Engineer: The target is a putative quinol monooxygenase from Ilumatobacter.

Target sequence: MSKVSVIAKITANEGQRSDMIAAMGTMMEHVEANEPDTLKYILMEDGQDDDVVWMYEEYTDDEAFQAHGTSDTMKELGAALRPYAAGRPQVIVCNPVRGKGL

Starting nanobody, numbered sequentially along the chain: EVQLQESGGGLVQAGGSLRLSCAASGSTSSILAVGWYRQAPGKQREVVAVITRSGRATYVDSVKGRFTISRDNAKNTVYLQMNSLKPEDTAVYYCNVVLFDPFAEDEWGKGTLVTVSS

Folding the sequences together gives this model.
């Protein structure tokens, strides 16, 4: 079973990072309650760029990754974020090899 | 943004073969799956085959055993090998991607025409 890791960069409109973070709340709660195979779903502020948010995500396998990425909740997230986002997320998808916390 | 280019269509006799190509360019790191779809005149577009990131392939029943979807990750290209073609396979064939992107919207290219003569 090959885990899937995601690193995503999402840029907010100037001055709207906190609004964008708040708009993520519904998905954060959804994942916590409904996605046991989403092993990590971590929302982070960039330490230098006040407009940038990062996501670190980890999924049990490709099936879990596909389920999250194609869910109705993902589409709802898009609608919620669109007023605050300056562009599409930059997404890097990896397979973890080894490390603490795996 | 992901850009897709279909190619490989043409006129072929029943029983013949064609190989379609779907070349992806741009920001391809967010692709979850790639699918081939087709639309015959006067009919709705239907899924033909889908291949996931893990390489799992699925097919509509009417093409099982005759069509094979595959991918070359190094070239960001997905292929549809179509064997034992029938006149019923005549359609415009499209590729499209499923993106890991909450802002993704359906975007269809011009497709590639496959005509199978009896």
């Amino acid at each position: 079973m090959s885990k899937v890791s995601v690193i995503a960069k999402i840029t907010a409109n100037e001055g709207q990072r906190s609004d964008m973070i708040a708009a993520m709340g519904t998905m954060m709660e959804h994942v916590e309650a409904n996605e046991p195979d989403t092993l990590k779903y971590i929302l982070m502020e960039d330490g230098q760029d006040d407009d940038v948010v990062w996501m670190y995500e980890e999924y049990t396998d490709d099936e879990a990754f596909q389920a999250h990425g194609t869910s109705d909740t993902m589409k709802e997230l898009g609608a919620a974020l669109r007023p605050y986002a300056a562009g599409r997320p930059q997404v890097i998808v990896c397979n973890p090899v080894r490390g603490k916390g795996l | 943004e992901v850009q897709l280019q279909e190619s490989g269509g043409g006129l072929v006799q029943a029983g013949g073969s064609l190989r379609l190509s779907c070349a992806a360019s741009g920001s391809t790191s967010s692709i979850l799956a790639v699918g081939w779809y087709r639309q015959a005149p006067g009919k709705q577009r239907e899924v033909v085959a889908v291949i996931t990131r893990s390489g799992r392939a699925t097919y509509v029943d009417s093409v099982k055993g005759r069509f094979t979807i595959s991918r070359d990750n190094a070239k960001n290209t997905v292929y549809l090998q179509m064997n034992s073609l029938k006149p019923e396979d005549t359609a415009v064939y499209y590729c499209n991607v499923v993106l890991f992107d909450p802002f993704a919207e359906d975007e269809w290219g011009k497709g590639t025409l496959v005509t199978v003569s009896s």

Analyst: All structures here are computed, and so is every verdict on whether binding rises, falls or holds; none is measured.

Engineer: The first variant pairs S29→V in CDR1 with L99→Q in CDR3. S29 hydrogen-bonds to the backbone of the target's V91, while L99 only grazes its R88. What happens?

Analyst: It is predicted to bind much more weakly, with no reliable pose. Valine lacks serine's hydroxyl, so a lost hydrogen bond may contribute, but the two replacements cannot be separated. The starting design remains the reference.

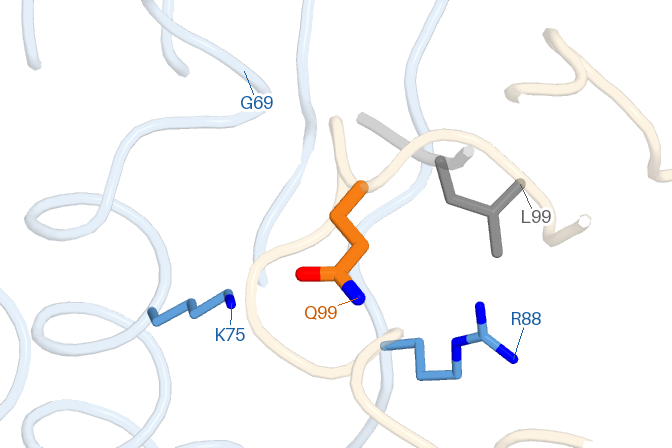
L99→Q near the target's G69, K75 and R88, with the old side chain gray, the new one orange and target residues blue. These views use one predicted model apiece and draw its polar contacts as dashes; some don't hold up in repeat predictions, and the text doesn't count them.

Engineer: What about L32→I? This CDR1 leucine rests against F65, Q66 and G69 on a target helix, and its backbone hydrogen-bonds to Q66.

Analyst: It is predicted to be tolerated, with no clear gain, so leucine stays. Isoleucine keeps those contacts, probably because it offers the same hydrophobic bulk. Elsewhere, the binder's F100 and P102 gain contacts while its R53 loses one.

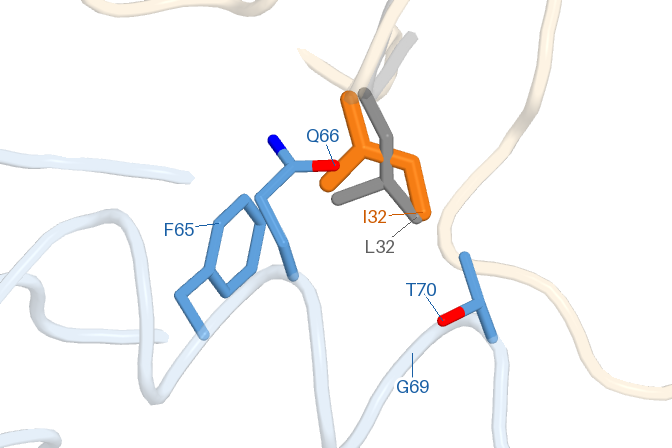
L32→I beside the target's F65, Q66, G69 and T70.

Engineer: In CDR2, R53 lies against the target's F65 and V93. How does R53→L fare?

Analyst: Computed binding goes down sharply, and no dependable pose emerges. Hydrophobic neighbors evidently do not make leucine a substitute. Arginine's long reach may be needed, or its positive charge near the target's acidic D62.

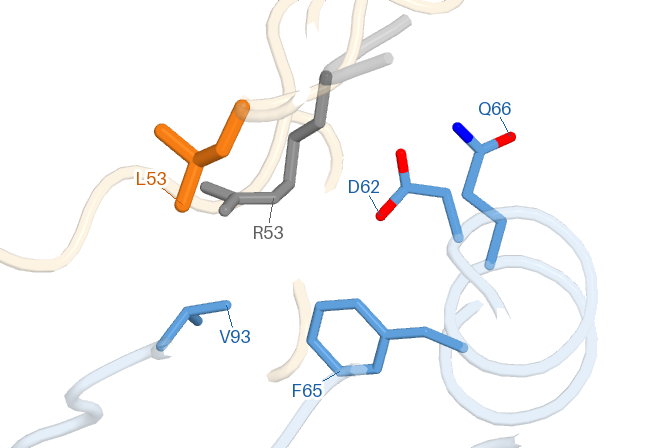
R53→L with the target's D62, F65, Q66 and V93.

Engineer: And R53→K together with P102→Y? In CDR3, P102 contacts the target's M74 and P89.

Analyst: The pair comes out far behind in the prediction, without a trustworthy pose. Lysine keeps the charge but lacks arginine's flat tip, while tyrosine adds bulk and removes proline's restraint on the loop. Either could be responsible.

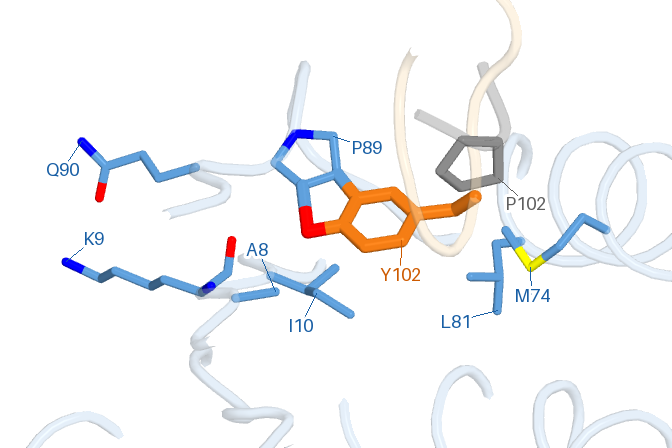
P102→Y amid target residues including M74, L81 and P89.

Engineer: Next come A33→G, L99→A and F103→W. A33 and L99 brush the target's Q66 and R88, respectively. F103, in CDR3, nestles among the target's helical G78, L81 and R82 and its loop residues A85, G87, R88 and P89.

Analyst: This is predicted to destabilize the complex severely, and the binder cannot be placed with confidence. Tryptophan may be too large for that niche, though the other replacements could also loosen the loops.

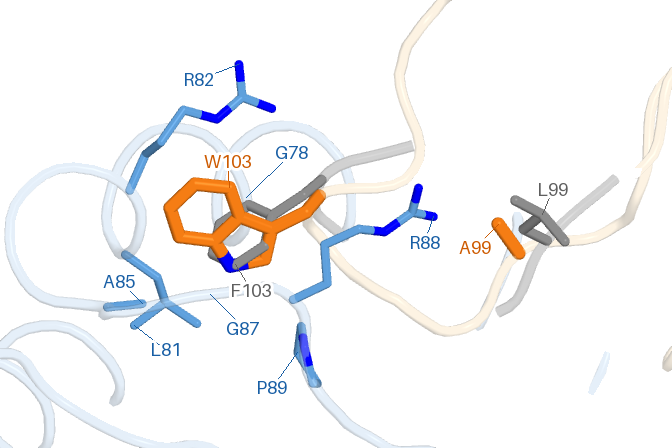
F103→W and L99→A, with target residues including L81, R82, R88 and P89.

Engineer: What if F103→P, in that same niche, comes with T52→D? T52, in CDR2, lightly touches the target's D62 and Q66.

Analyst: The variant is predicted to bind more weakly, and its pose is uncertain. Proline cannot fill the space of a phenyl ring, and aspartate would put negative charge near D62. Both are plausible costs, and the reference is unchanged.

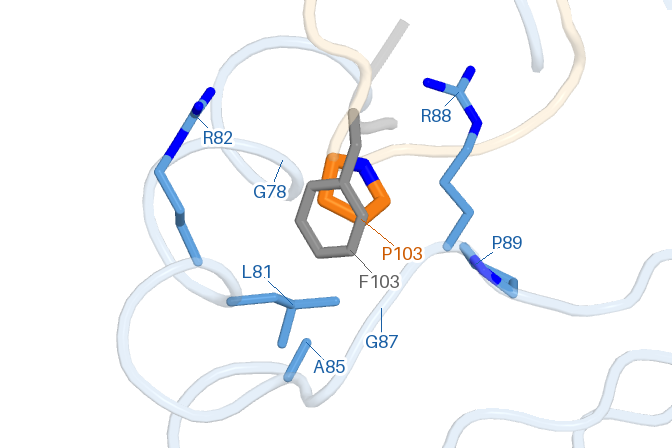
F103→P against target residues including G78, L81, R82 and P89.

Engineer: S54 in CDR2 leans on the target's D62. What does S54→G do?

Analyst: Computed binding goes up, and this becomes the reference. The G54 backbone hydrogen-bonds to D62, as does the binder's T52. R53 trades its contact with the target's F65 for a hydrogen bond to the V93 backbone. Glycine's small size and flexibility probably let the loop settle against the aspartate.

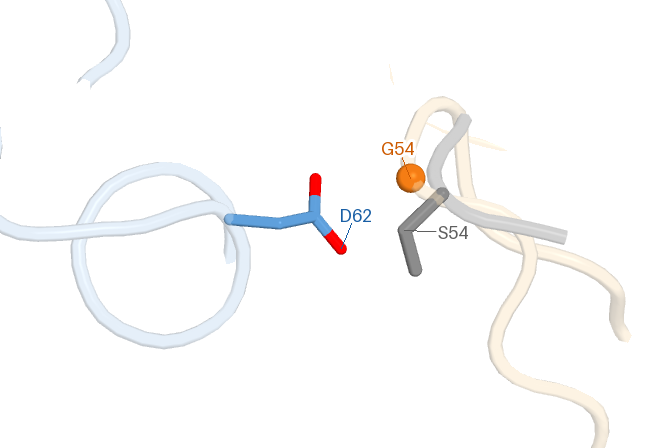
S54→G next to the target's D62.

Engineer: Now A57→I with F100→Y. The binder's A57 has no lasting target contact. F100, in CDR3, sits among the target's V6, E57, F65, H68, G69 and M74.

Analyst: Together they are predicted to stabilize the complex, and both are carried forward. Y100 keeps the ring contacts and adds hydrogen bonds to the target's E57, Y59 and H68, while I57 stays off the target. A hydroxyl suits this partly polar pocket, making tyrosine the likelier contributor, though it is not isolated.

CDR2 also rearranges. R53 and R56 form salt bridges with the target's D62 and E63, respectively, and R53 returns to F65. The hydrogen bonds just gained by T52 and R53 disappear.

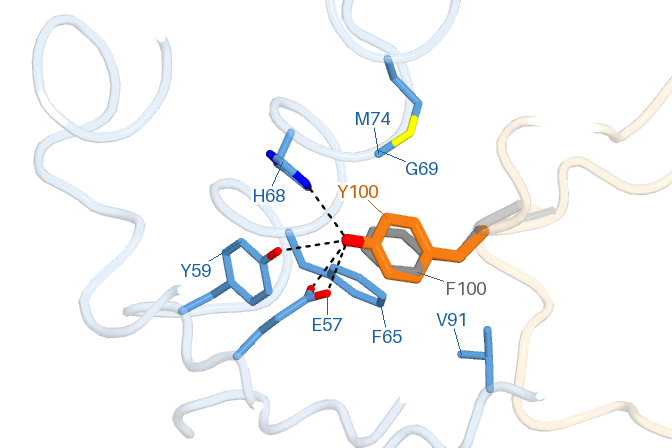
F100→Y among target residues including E57, Y59, F65 and H68.

Engineer: How about G54→S with R56→K? G54 has its backbone bond to the target's D62, and R56 lies against E63 in that salt bridge.

Analyst: They come out behind in the prediction, so neither is kept. S54 touches D62 without the hydrogen bond, K56 hardly reaches E63, and the binder's S30 loses contact with the target's V91. The result fits the earlier preference for glycine, although lysine may share the cost.

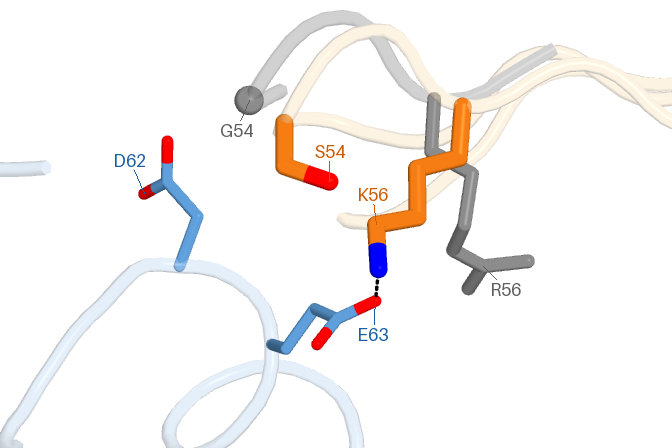
G54→S and R56→K with the target's D62 and E63.

Engineer: Back in CDR1, L32 still covers the target's F65, Q66 and G69. What is the verdict on L32→V?

Analyst: It is predicted to be damaging. Valine keeps the backbone bond to Q66 but no longer reaches G69. Despite gains at T52 and Y100, the binder's R53 loses the target's D62 and F65, and S30 loses V91. Since isoleucine was tolerated, valine is probably just too small to cover this stretch of helix.

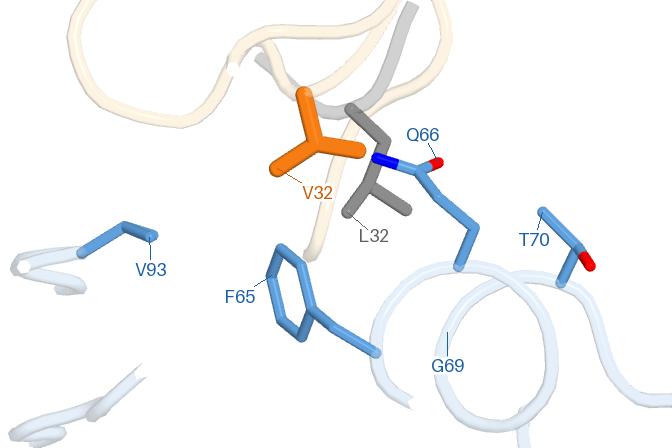
L32→V near the target's F65, Q66, G69, T70 and V93.

Engineer: In CDR3, take V98→Y and D101→T. V98 skims the target's T70, and D101 forms a salt bridge with its R88.

Analyst: Computed binding goes down, and the reference stands. Y98 settles on T70, while T101 loses the bridge and only brushes the target's M74 and P89. The binder's E105 pairs with R88 instead, and P102 gains contacts with the target's G78 and L81. These gains may not repay the lost aspartate, or tyrosine may carry its own cost.

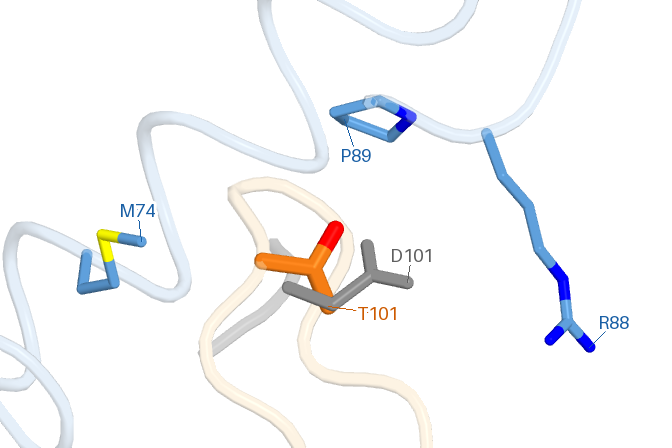
D101→T with the target's M74, R88 and P89.

Engineer: What of Y100→F, P102→S and F103→W together? Y100 hydrogen-bonds to the target's E57, Y59 and H68, P102 touches M74 and P89, and F103 fills the niche by L81 and R82.

Analyst: Predicted binding is far weaker, and no convincing pose remains. The variant removes a hydroxyl, relaxes the loop and enlarges a closely surrounded ring all at once. The binder held a pose with F100 before, so I suspect the other two more.

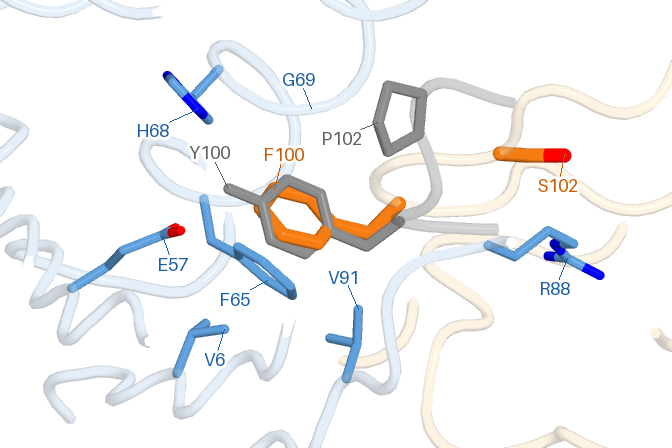
Y100→F and P102→S, with target residues including E57, F65, H68 and R88.

Engineer: Another combines S30→T, V34→T and D106→G. S30, in CDR1, touches V91 on a target strand. V34 in CDR1 and D106 in CDR3 make no steady contact.

Analyst: This one comes out ahead in the prediction, and all three enter the reference. T30 stays on V91, while T34 and G106 remain off the target. The binder's S29 now rests on the target's V93, and L32 extends to T70. However, the backbone hydrogen bonds from L32 and G54 are lost, as is some packing by R56. Threonine's extra methyl could suit a valine neighbor, but the contacts do not clearly explain the gain.

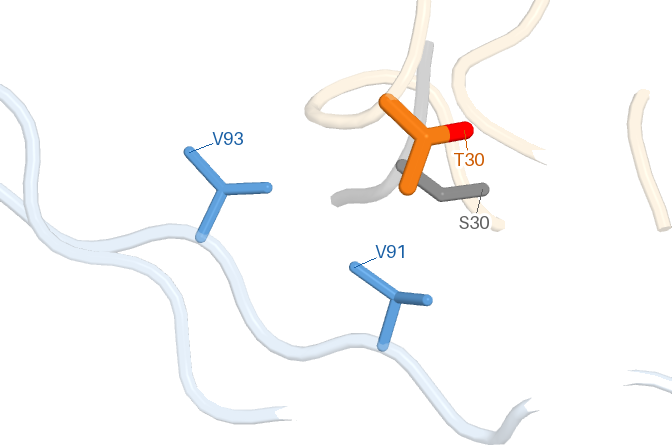
S30→T beside the target's V91 and V93.

Engineer: R56 still has its salt bridge to the target's E63. What does R56→K do alone?

Analyst: Computed binding is essentially unchanged, and arginine stays. Lysine makes no lasting target contact, so this bridge appears dispensable here. That points toward G54→S as the cost in the earlier pair, although the reference has since changed.

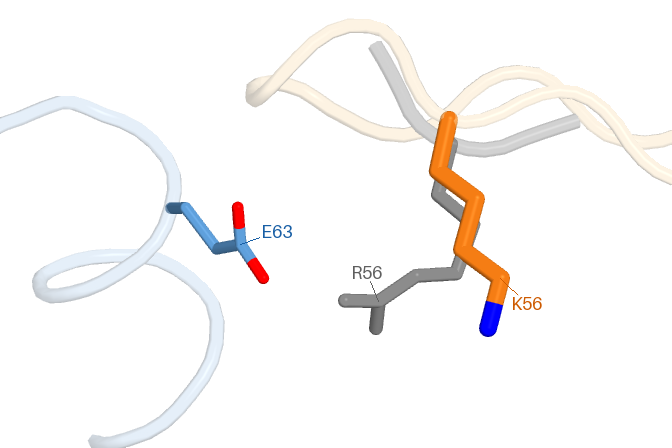
R56→K near the target's E63.

Engineer: And S29→A with L32→I? S29 lies on the target's V93, and L32 spans F65, G69 and T70.

Analyst: The pair is predicted to destabilize the complex greatly. A29 scarcely meets V93. I32 keeps F65 and G69 but loses T70, and the backbone bonds to the target's Q66 and D62 return. Isoleucine was tolerated in the starting design, so suspicion falls on losing serine, but these modest shifts do not explain so large a drop.

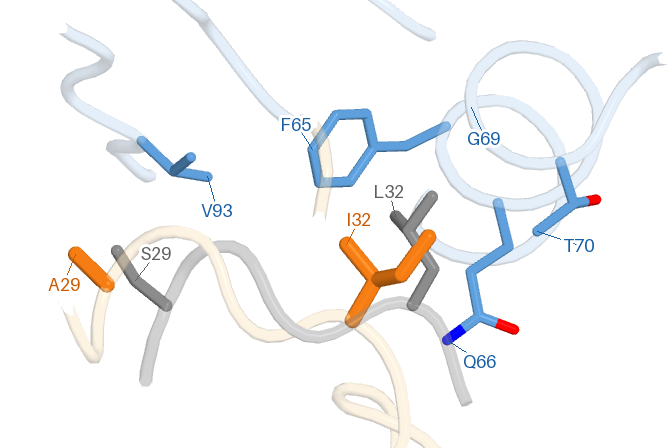
L32→I and S29→A with the target's F65, Q66, G69, T70 and V93.

Engineer: Consider S29→T, T52→S and Y100→K. S29 contacts the target's V93, T52 contacts Q66, and Y100 occupies its pocket, hydrogen-bonded to E57 and H68.

Analyst: That is predicted to be highly damaging, with no reliable placement of the binder. Lysine could in principle pair with E57, but it gives up the ring's packing and would bury a charge beside F65 and M74. The two smaller changes may contribute as well.

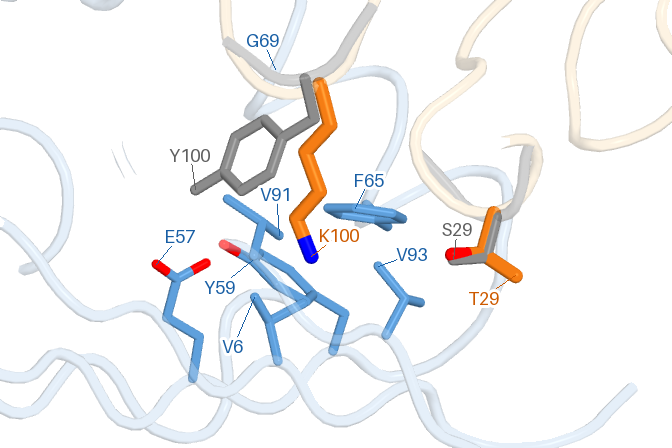
Y100→K and S29→T laid onto the earlier design's pose, with target residues including E57, Y59, F65 and V93.

Engineer: L99 now has no steady contact with the target. What about L99→I?

Analyst: It is predicted to be advantageous and joins the reference. I99 only grazes the target's R88, but the binder's D101 now packs against that arginine. Isoleucine branches close to the backbone and may steady CDR3, so the benefit is probably indirect.

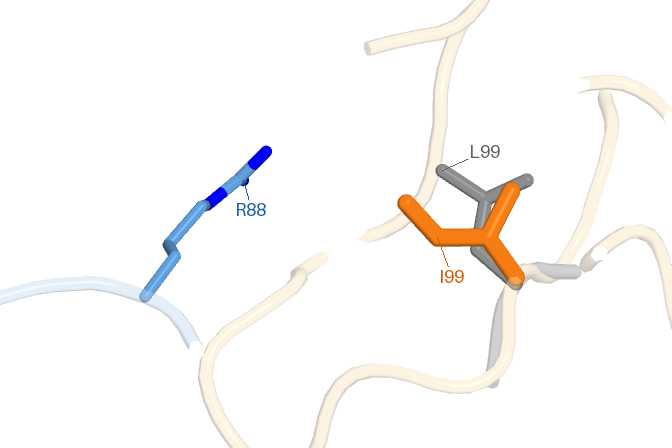
L99→I near the target's R88.

Engineer: E105, also in CDR3, makes no lasting target contact. How does E105→D compare?

Analyst: It comes out level in the prediction and is not kept. D105 also stays off the target, though the binder's P102 gains contact with the target's M74. With the charge preserved, side-chain length seems to matter little here.

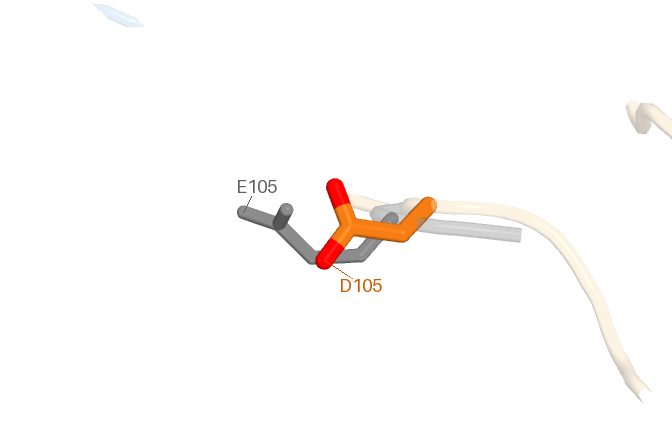
E105→D, with no target residue close enough to be drawn.

Engineer: Which design is best overall?

Analyst: The one carrying S30→T, V34→T, S54→G, A57→I, L99→I, F100→Y and D106→G. It is predicted to bind far more tightly than the starting design, with a confidently modelled interface.

Final sequence: EVQLQESGGGLVQAGGSLRLSCAASGSTSTILATGWYRQAPGKQREVVAVITRGGRITYVDSVKGRFTISRDNAKNTVYLQMNSLKPEDTAVYYCNVVIYDPFAEGEWGKGTLVTVSS

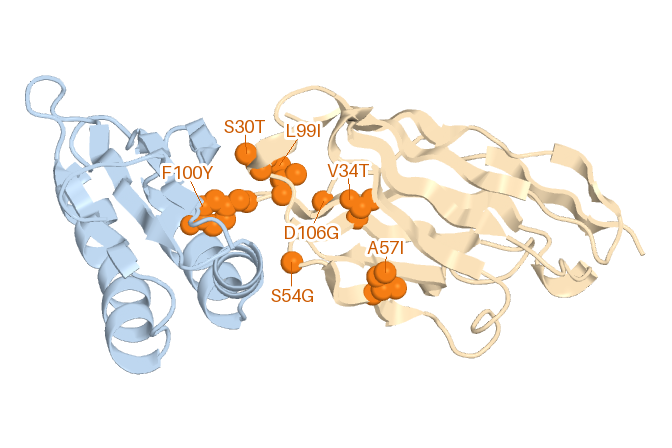
The whole final complex, with the target pale blue, the binder pale orange and side chains that differ from the start as orange spheres.

Engineer: What does this target want from a binder?

Analyst: The predictions favor two aromatic anchors in CDR3. Tyrosine at 100 packs into the pocket by the target's F65 and M74 and hydrogen-bonds to E57 and H68. Phenylalanine at 103 fills the niche from G78 to P89. Between them, P102 rests on the target's P89, and D101 joins the binder's E107 in pairing with the target's R88. Isoleucine at 99 seems to support this loop.

Along the helix from D62 to T70, they favor a leucine-sized hydrophobic residue at binder position 32, arginine at 53 to meet D62 and F65, and glycine at 54. T52 hydrogen-bonds to the target's Q66, and T30 covers its V91. Positions 56 and 105 accept the like-charged replacements tried.

They argue against leucine at 53 and valine at 32. Every variant that replaces S29, D101, P102 or F103 also falls behind in the prediction, as does the one with lysine at 100. Those changes always come with others, so the case for avoiding them is less certain.